Mutating a nanobody against a DUF2255 family protein

The target, a DUF2255 family protein: MTPTTSPGTPTPPQRDGAAAGAGWSSTDLDRLGSAGELRIASRRADGSLRPFVIIWVTRVDDAIYVRSAHGVDNPWYRRALASGRGRISAGGVERDVRFEVPDASVHEAIDTASHAKYDRYGPGPVGAITGPHAWPATLRLVRGGLVD

The starting nanobody: QVQLVESGGGLVQPGGSLRLSCAASGFTLNFFVINWVRQPPGKGLEWVSGISYDFGTKTYADSVEGRFTIIRDNDKKMVYLQMTSLKTEDTAVYYCAKDFSGLGDDEEELRALLSEGQGTQVTVSS

Modelled complex:
């Protein structure tokens, strides 16, 4: 009887755990990264959701990012940043999320991934969400909000 | 020249139905979100619904979800708002507007995007 597993080669740990700040499953990352658009909503102080806003979404490695095409003063961005909590829906994935300011080192990778995904629309729309002018209006989507 | 033209308004009774049209011309639609925004008499602007033109992703204000359906016809470059179960509170001038992203419920954002436009009047009256 041939062994079916190697005792010396453990499965690599998922980056995320439910109790330690759960991240995206590989299935969710694939679906969100492939989705053409994302619906995003921030929560009000009473826990209710604001209306969903349709935006673009970009995957880099194990993380999901969104940007405001209208800069830091855009109401959906300001509200998401201020509340820190919300919900997203894209590619068959619907999840509660937290909103975080990303590490500054990631912005060029987000630009590259956004161009790869969206350049087919021409330079106008993609230019609104790429380059140093767009970097300040970026949020990282972290799975697991308050319900986790 | 980019232009969106609303039509299809009218007088209906409560519980009635009406379909509004938004005709697009003069630009490439495939990266825009088309939004319906309304202004009730004596009140500020209210966002109603949005649809991404290319992917057809839809959003609705809570007050209309389940009663209104936003629809696109890519071949005709049209977006529609199918309204059913109309209430007197739905009385307003209805506008359509475009942006790279969907609009939300912030009146200042809505007003900045509706720099002109005739709108189409919907009156729901018993």

The nanobody lies across target strand residues R39 and I54, reaching loop residues E37, H70 and Y121 and helical residues P75, R79 and P125. Numbering is sequential along each chain, not by an antibody scheme. All structures and outcomes here come from computation rather than measurement. Each mutant is made from the working design, the best so far, initially the starting nanobody.

1. Q: Is the F55→Q, F100→W, G102→Y mutant predicted to bind more tightly than the working design? A: No, far less tightly. Originally, binder F55 rests against target G36 and E37, F100 meets target P125 and A128, and G102 hydrogen-bonds backbone to backbone with target I54. The mutant cannot be placed reliably. Tyrosine may crowd that backbone pairing, but no mutation is isolated.

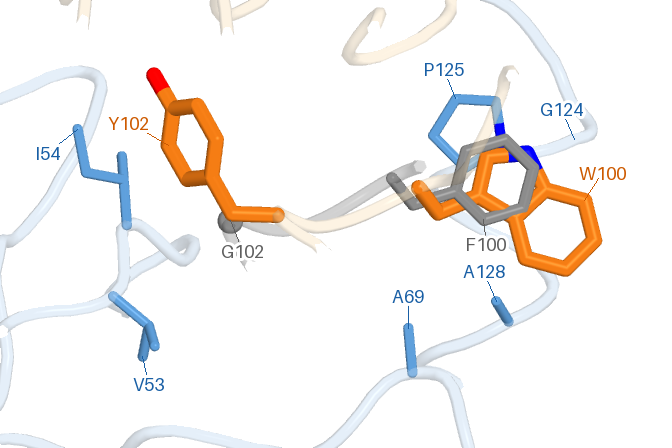
Binder F100→W and G102→Y near target I54, P125 and A128, with old side chains gray, new ones orange and target residues blue. In every panel, a dashed line is a polar contact in that particular model; the description keeps to bonds found in a majority of the models.

2. Q: In predicted binding, is F31→W, T59→L, D105→W an improvement or a regression? A: A large regression. Binder F31 normally touches target Y121 and P125, T59 lies against target R39, F52 and I54, and D105 forms salt bridges with target R50 and R79. No dependable complex emerges; added bulk or lost charge could be responsible.

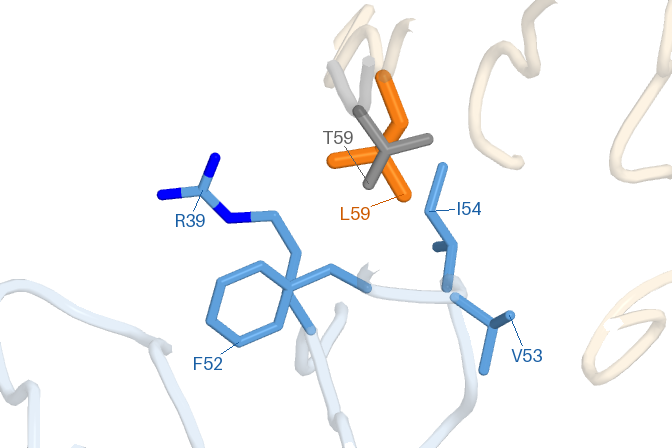
Binder T59→L beside target R39, F52 and I54.

3. Q: Would D99→F make the binder better? A: Probably not; it is predicted to be worse. Binder D99 hydrogen-bonds to target H70, whereas phenylalanine finds no lasting partner. Binder D54 also loses its salt bridge to target R120. The histidine seems to prefer a small polar neighbour.

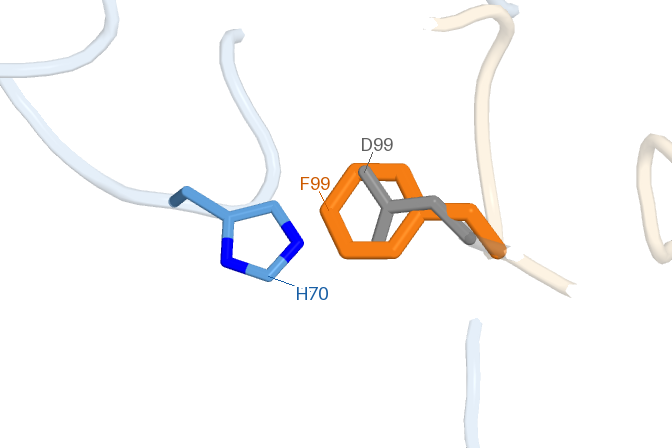
Binder D99→F beside target H70.

4. Q: What is the computed verdict on E109→Q? A: Strongly beneficial, and it joins the working design. Glutamine keeps glutamate's contact with target P75 and adds a hydrogen bond to target N74, while binder D105 gains contact with target P51. The amide is similar in size but uncharged, and can donate as well as accept hydrogen bonds, which plausibly suits this spot.

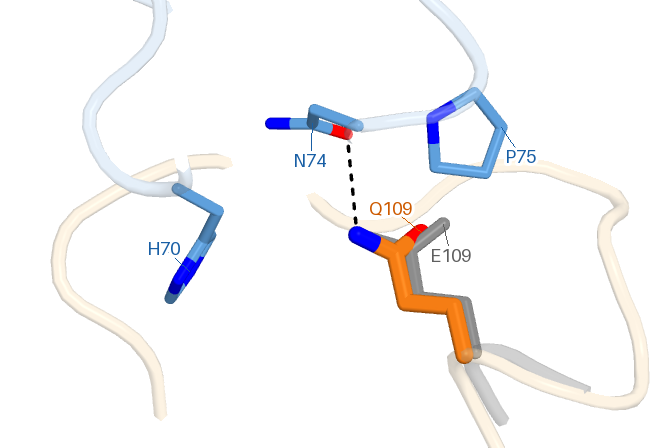
Binder E109→Q near target H70, N74 and P75.

5. Q: Is the N30→G, F32→Y, V33→I mutant expected to bind more tightly? A: No, far less tightly. Beforehand, binder N30 touches target Y121, V33 touches target I54, and F32 has no regular partner. The mutant's placement is uncertain, so its contacts cannot tell us which mutation matters.

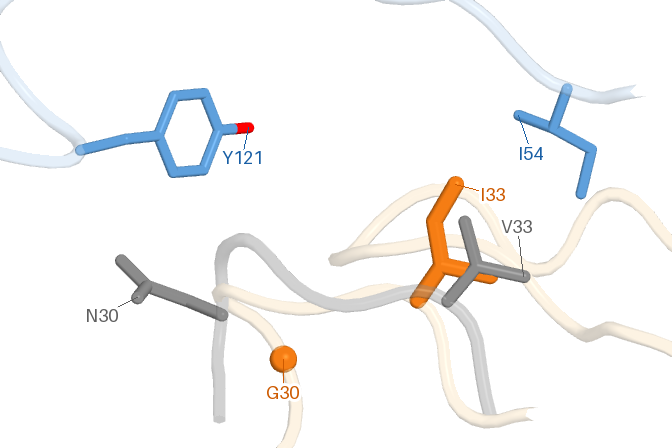
Binder V33→I and N30→G with target I54 and Y121.

6. Q: Is D106→E a modelled improvement or a regression? A: A large regression. Both acids touch target P75 and form a salt bridge with target R79, which glutamate also leans against. Elsewhere, binder N30 loses target Y121, and F100 loses target G124 and A128. Perhaps the longer side chain keeps its salt bridge by shifting the nanobody.

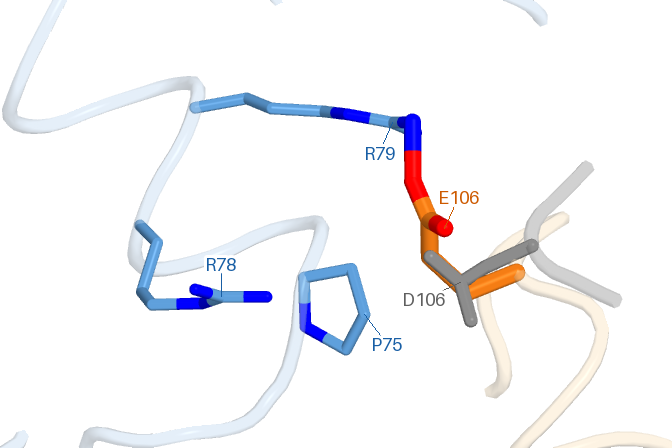
Binder D106→E near target P75, R78 and R79.

7. Q: Would F55→Q, F100→Y and S101→R make the binder better? A: Probably not; the prediction is worse. Binder Q55 retains target G36 and E37, but Y100 keeps only target P125. Where S101 grazes target I54, I55 and H70, arginine engages them, reaches target W56 and forms a salt bridge with target E37. Binder D62 gains a salt bridge to target R44, yet D105 loses its bridges to target R44 and R50, and N30 leaves target Y121. The losses apparently outweigh the gains.

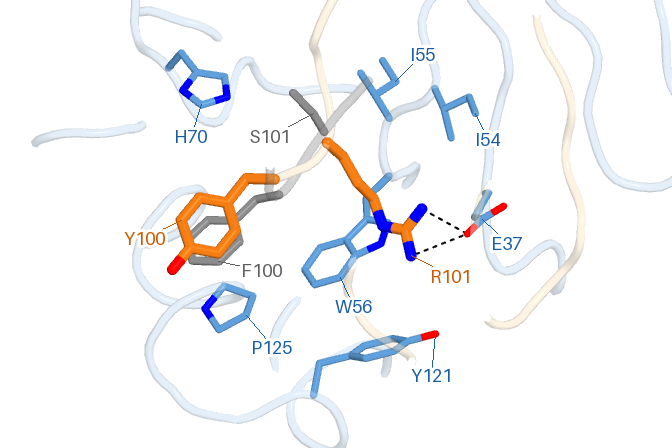
Binder S101→R and F100→Y near target E37, I55, W56 and P125.

8. Q: What is the predicted verdict on T59→W? A: Strongly detrimental. Threonine fits against target R39, F52 and I54; with tryptophan, no trustworthy binding arrangement appears. The indole is probably too large for that space.

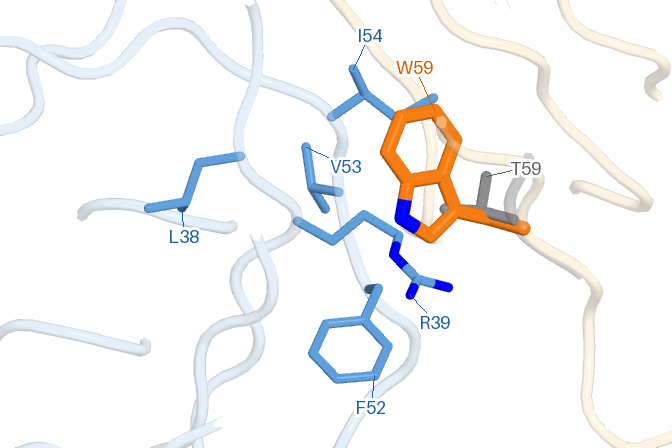
Binder T59→W, overlaid on the earlier design's pose, beside target R39, F52 and I54.

9. Q: Is the F55→G, E107→G, Q109→D mutant predicted to bind more tightly? A: No, far less tightly. Binder E107 has no stable target contact, but F55 covers target G36 and E37, and Q109 hydrogen-bonds to target N74. The mutant has no clear position. Losing the ring or restoring negative charge at 109 could each contribute.

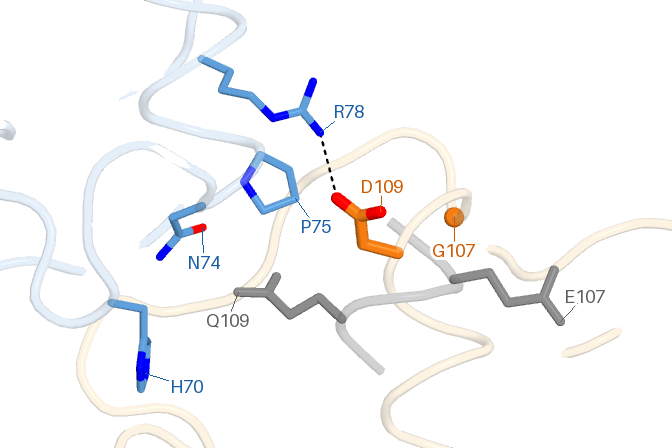
Binder Q109→D and E107→G near target N74, P75 and R78.

10. Q: In computed binding, is T59→N an improvement or a regression? A: A large regression. Asparagine keeps threonine's neighbours and adds hydrogen bonds to target R39 and the backbone of target F52. Binder F55 gains target Y121, while F100 loses target G124 and A128. The local contacts do not explain the drop; burying an amide may cost more than its hydrogen bonds repay.

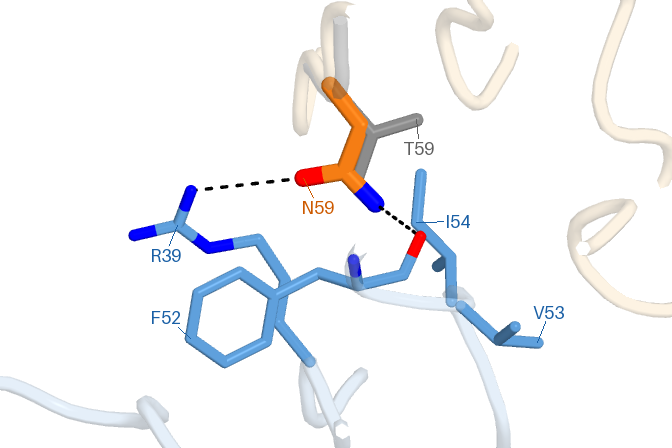
Binder T59→N beside target R39, F52 and I54.

11. Q: Would F31→L make the binder better? A: Probably not; it looks worse in the model. Phenylalanine spans target Y121 and P125, whereas leucine reaches only Y121, which binder N30 no longer touches. A flat ring probably covers this tyrosine and proline surface better.

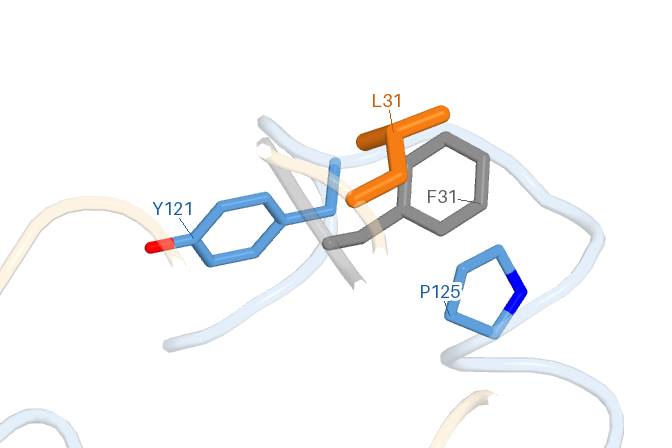
Binder F31→L with target Y121 and P125.

12. Q: What is the modelled verdict on F55→N? A: Strongly detrimental. The ring lies over target G36 and E37, and with asparagine the nanobody finds no convincing placement. Glycine leaves the backbone exposed, and a short polar side chain may cover it poorly.

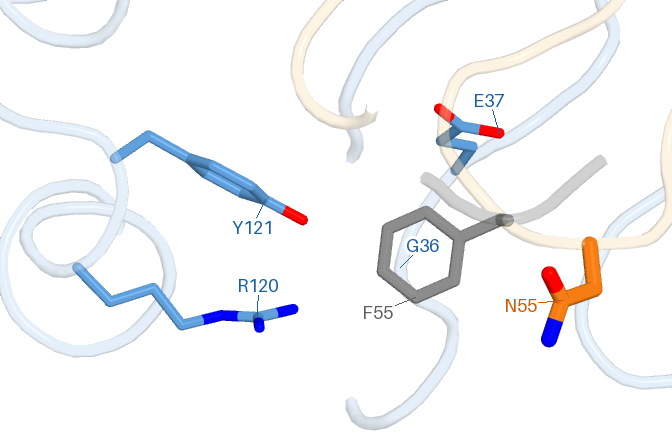
Binder F55→N, overlaid on the earlier design's pose, near target G36 and E37.

13. Q: Is the N30→F, G104→L, Q109→E mutant expected to bind more tightly? A: No, far less tightly. Binder N30 contacts target Y121, G104 just brushes target V53, and Q109 bonds to target N74; the mutant's contacts are unresolved. Undoing the helpful glutamine probably contributes, though the other mutations may too.

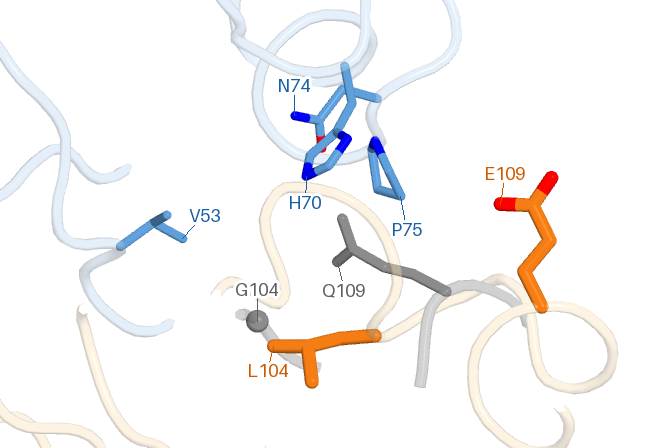
Binder Q109→E and G104→L, overlaid on the earlier design's pose, near target V53, N74 and P75.

14. Q: Is N30→K a predicted improvement or a regression? A: A large regression. Asparagine sits against target Y121, and the lysine mutant cannot be positioned with confidence. Its length or charge may be unwelcome, but no contact shows which.

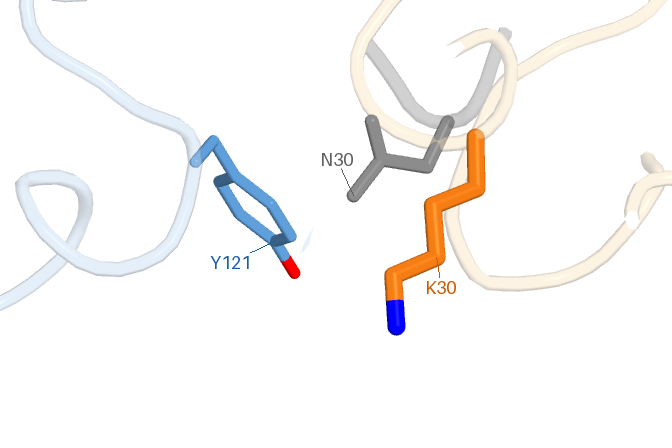
Binder N30→K beside target Y121.

15. Q: Would T59→H, D99→Y and G104→L make the binder better? A: Probably not; the prediction is far worse. The mutant enlarges residues facing target I54, H70 and V53, respectively, and yields no reliable complex. This echoes the single mutations at binder 59 and 99 without identifying a cause.

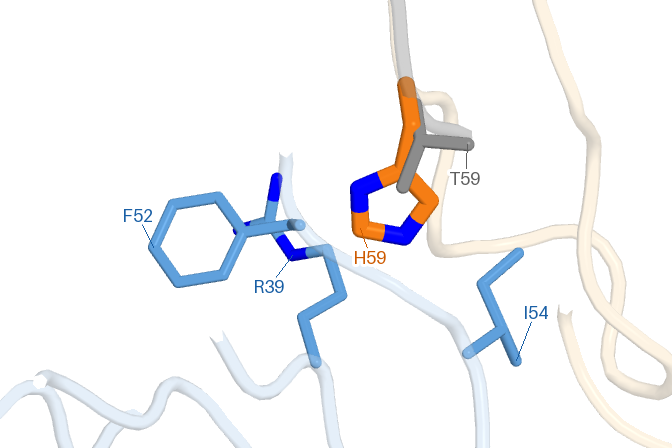
Binder T59→H, overlaid on the earlier design's pose, beside target R39, F52 and I54.

16. Q: What is the computed verdict on N30→Y, S52→I and G102→W? A: Strongly detrimental. Binder N30 meets target Y121, S52 hydrogen-bonds to target E37, and G102 pairs with the backbone of target I54. The mutant's arrangement is uncertain. Isoleucine lacks serine's hydroxyl, and tryptophan may hold the backbones apart.

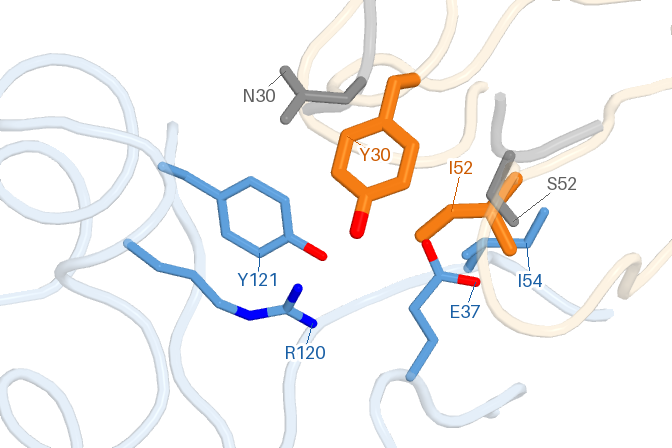
Binder N30→Y and S52→I, overlaid on the earlier design's pose, near target E37, I54 and Y121.

17. Q: Is the Y53→R, F100→V, S101→D mutant predicted to bind more tightly? A: Yes, and it becomes the working design. Binder Y53 has no steady partner, but arginine forms a salt bridge and a backbone hydrogen bond with target E37 and lies against target W56 and Y121. V100 keeps target P125, trading G124 and A128 for A69. Unlike the loosely engaged serine, D101 nestles against target I55 and hydrogen-bonds to target N74, W76 and the A69 backbone. Nearby, binder F31, F32 and S52 gain contacts, while N30, D54 and F55 lose some. Better polar matching is a plausible reason, but the three mutations share the credit.

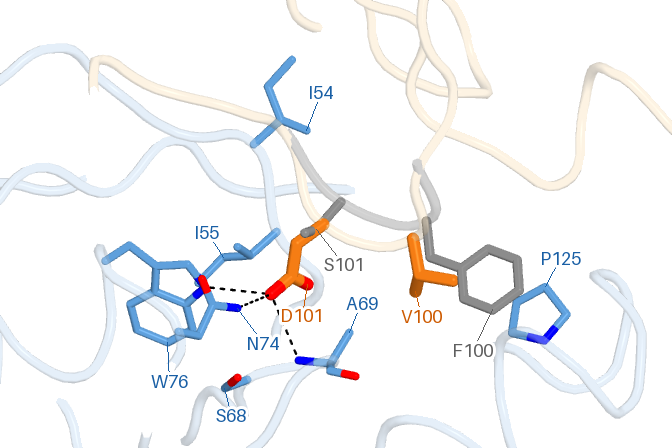
Binder S101→D and F100→V near target A69, N74, W76 and P125.

18. Q: In modelled binding, is N30→F, R53→G, V100→F an improvement or a regression? A: A large regression. Binder F30 presses on target Y121, which asparagine only skims, but G53 loses all of arginine's contacts, and F100 keeps target P125 without A69. Binder D54 and F55 recover contacts as F31 and S52 lose some. Removing arginine may be the main cost, though it is not tested alone.

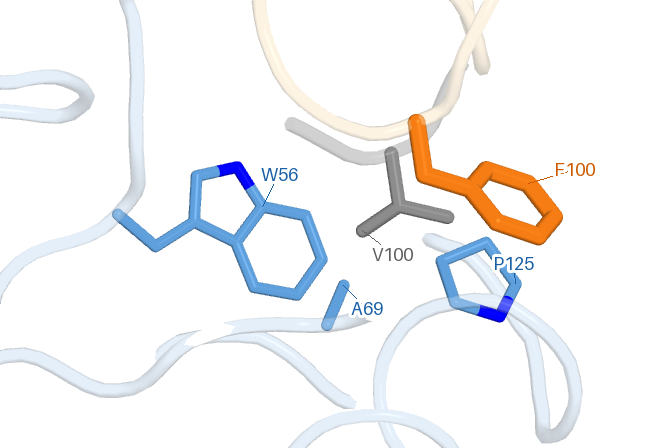
Binder V100→F near target W56, A69 and P125.

The best design is mutant 17, carrying Y53→R, F100→V, S101→D and E109→Q. It is predicted to bind far better than the start, with a confidently modelled interface.

Its sequence: QVQLVESGGGLVQPGGSLRLSCAASGFTLNFFVINWVRQPPGKGLEWVSGISRDFGTKTYADSVEGRFTIIRDNDKKMVYLQMTSLKTEDTAVYYCAKDVDGLGDDEEQLRALLSEGQGTQVTVSS

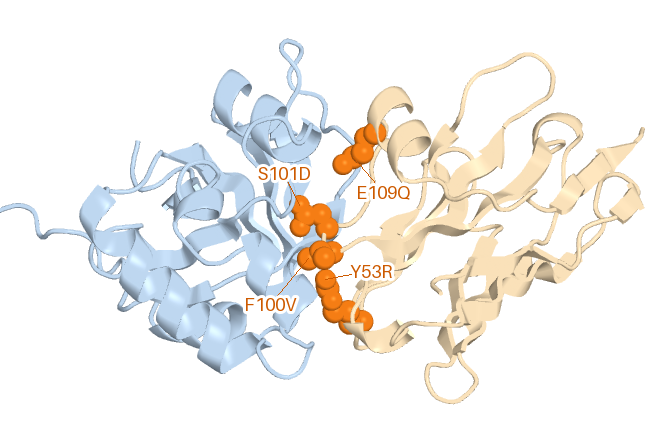
The whole final complex, with the target pale blue, the binder pale orange and side chains that differ from the start as orange spheres.

The predictions favor compact binder residues around target I54: V33, S52, T57, T59 and a backbone-paired G102. They favor aromatic F31 and F32 over target Y121 and P125, with V100 alongside. Polar residues need matching partners: binder R53 with target E37, D99 with target H70, D101 with target N74 and W76, neutral Q109 with target N74, and D105 and D106 with the target's arginines, including R79.

They discourage replacing binder T59, putting rings at 99 or lysine at 30, shrinking F31 or F55, lengthening D106 and restoring an acid at 109. Bulk at 102 and 104 also looks risky, though it appears only in combined mutants. Added hydrogen bonds or salt bridges are not enough on their own, so check what each mutation costs elsewhere in the interface.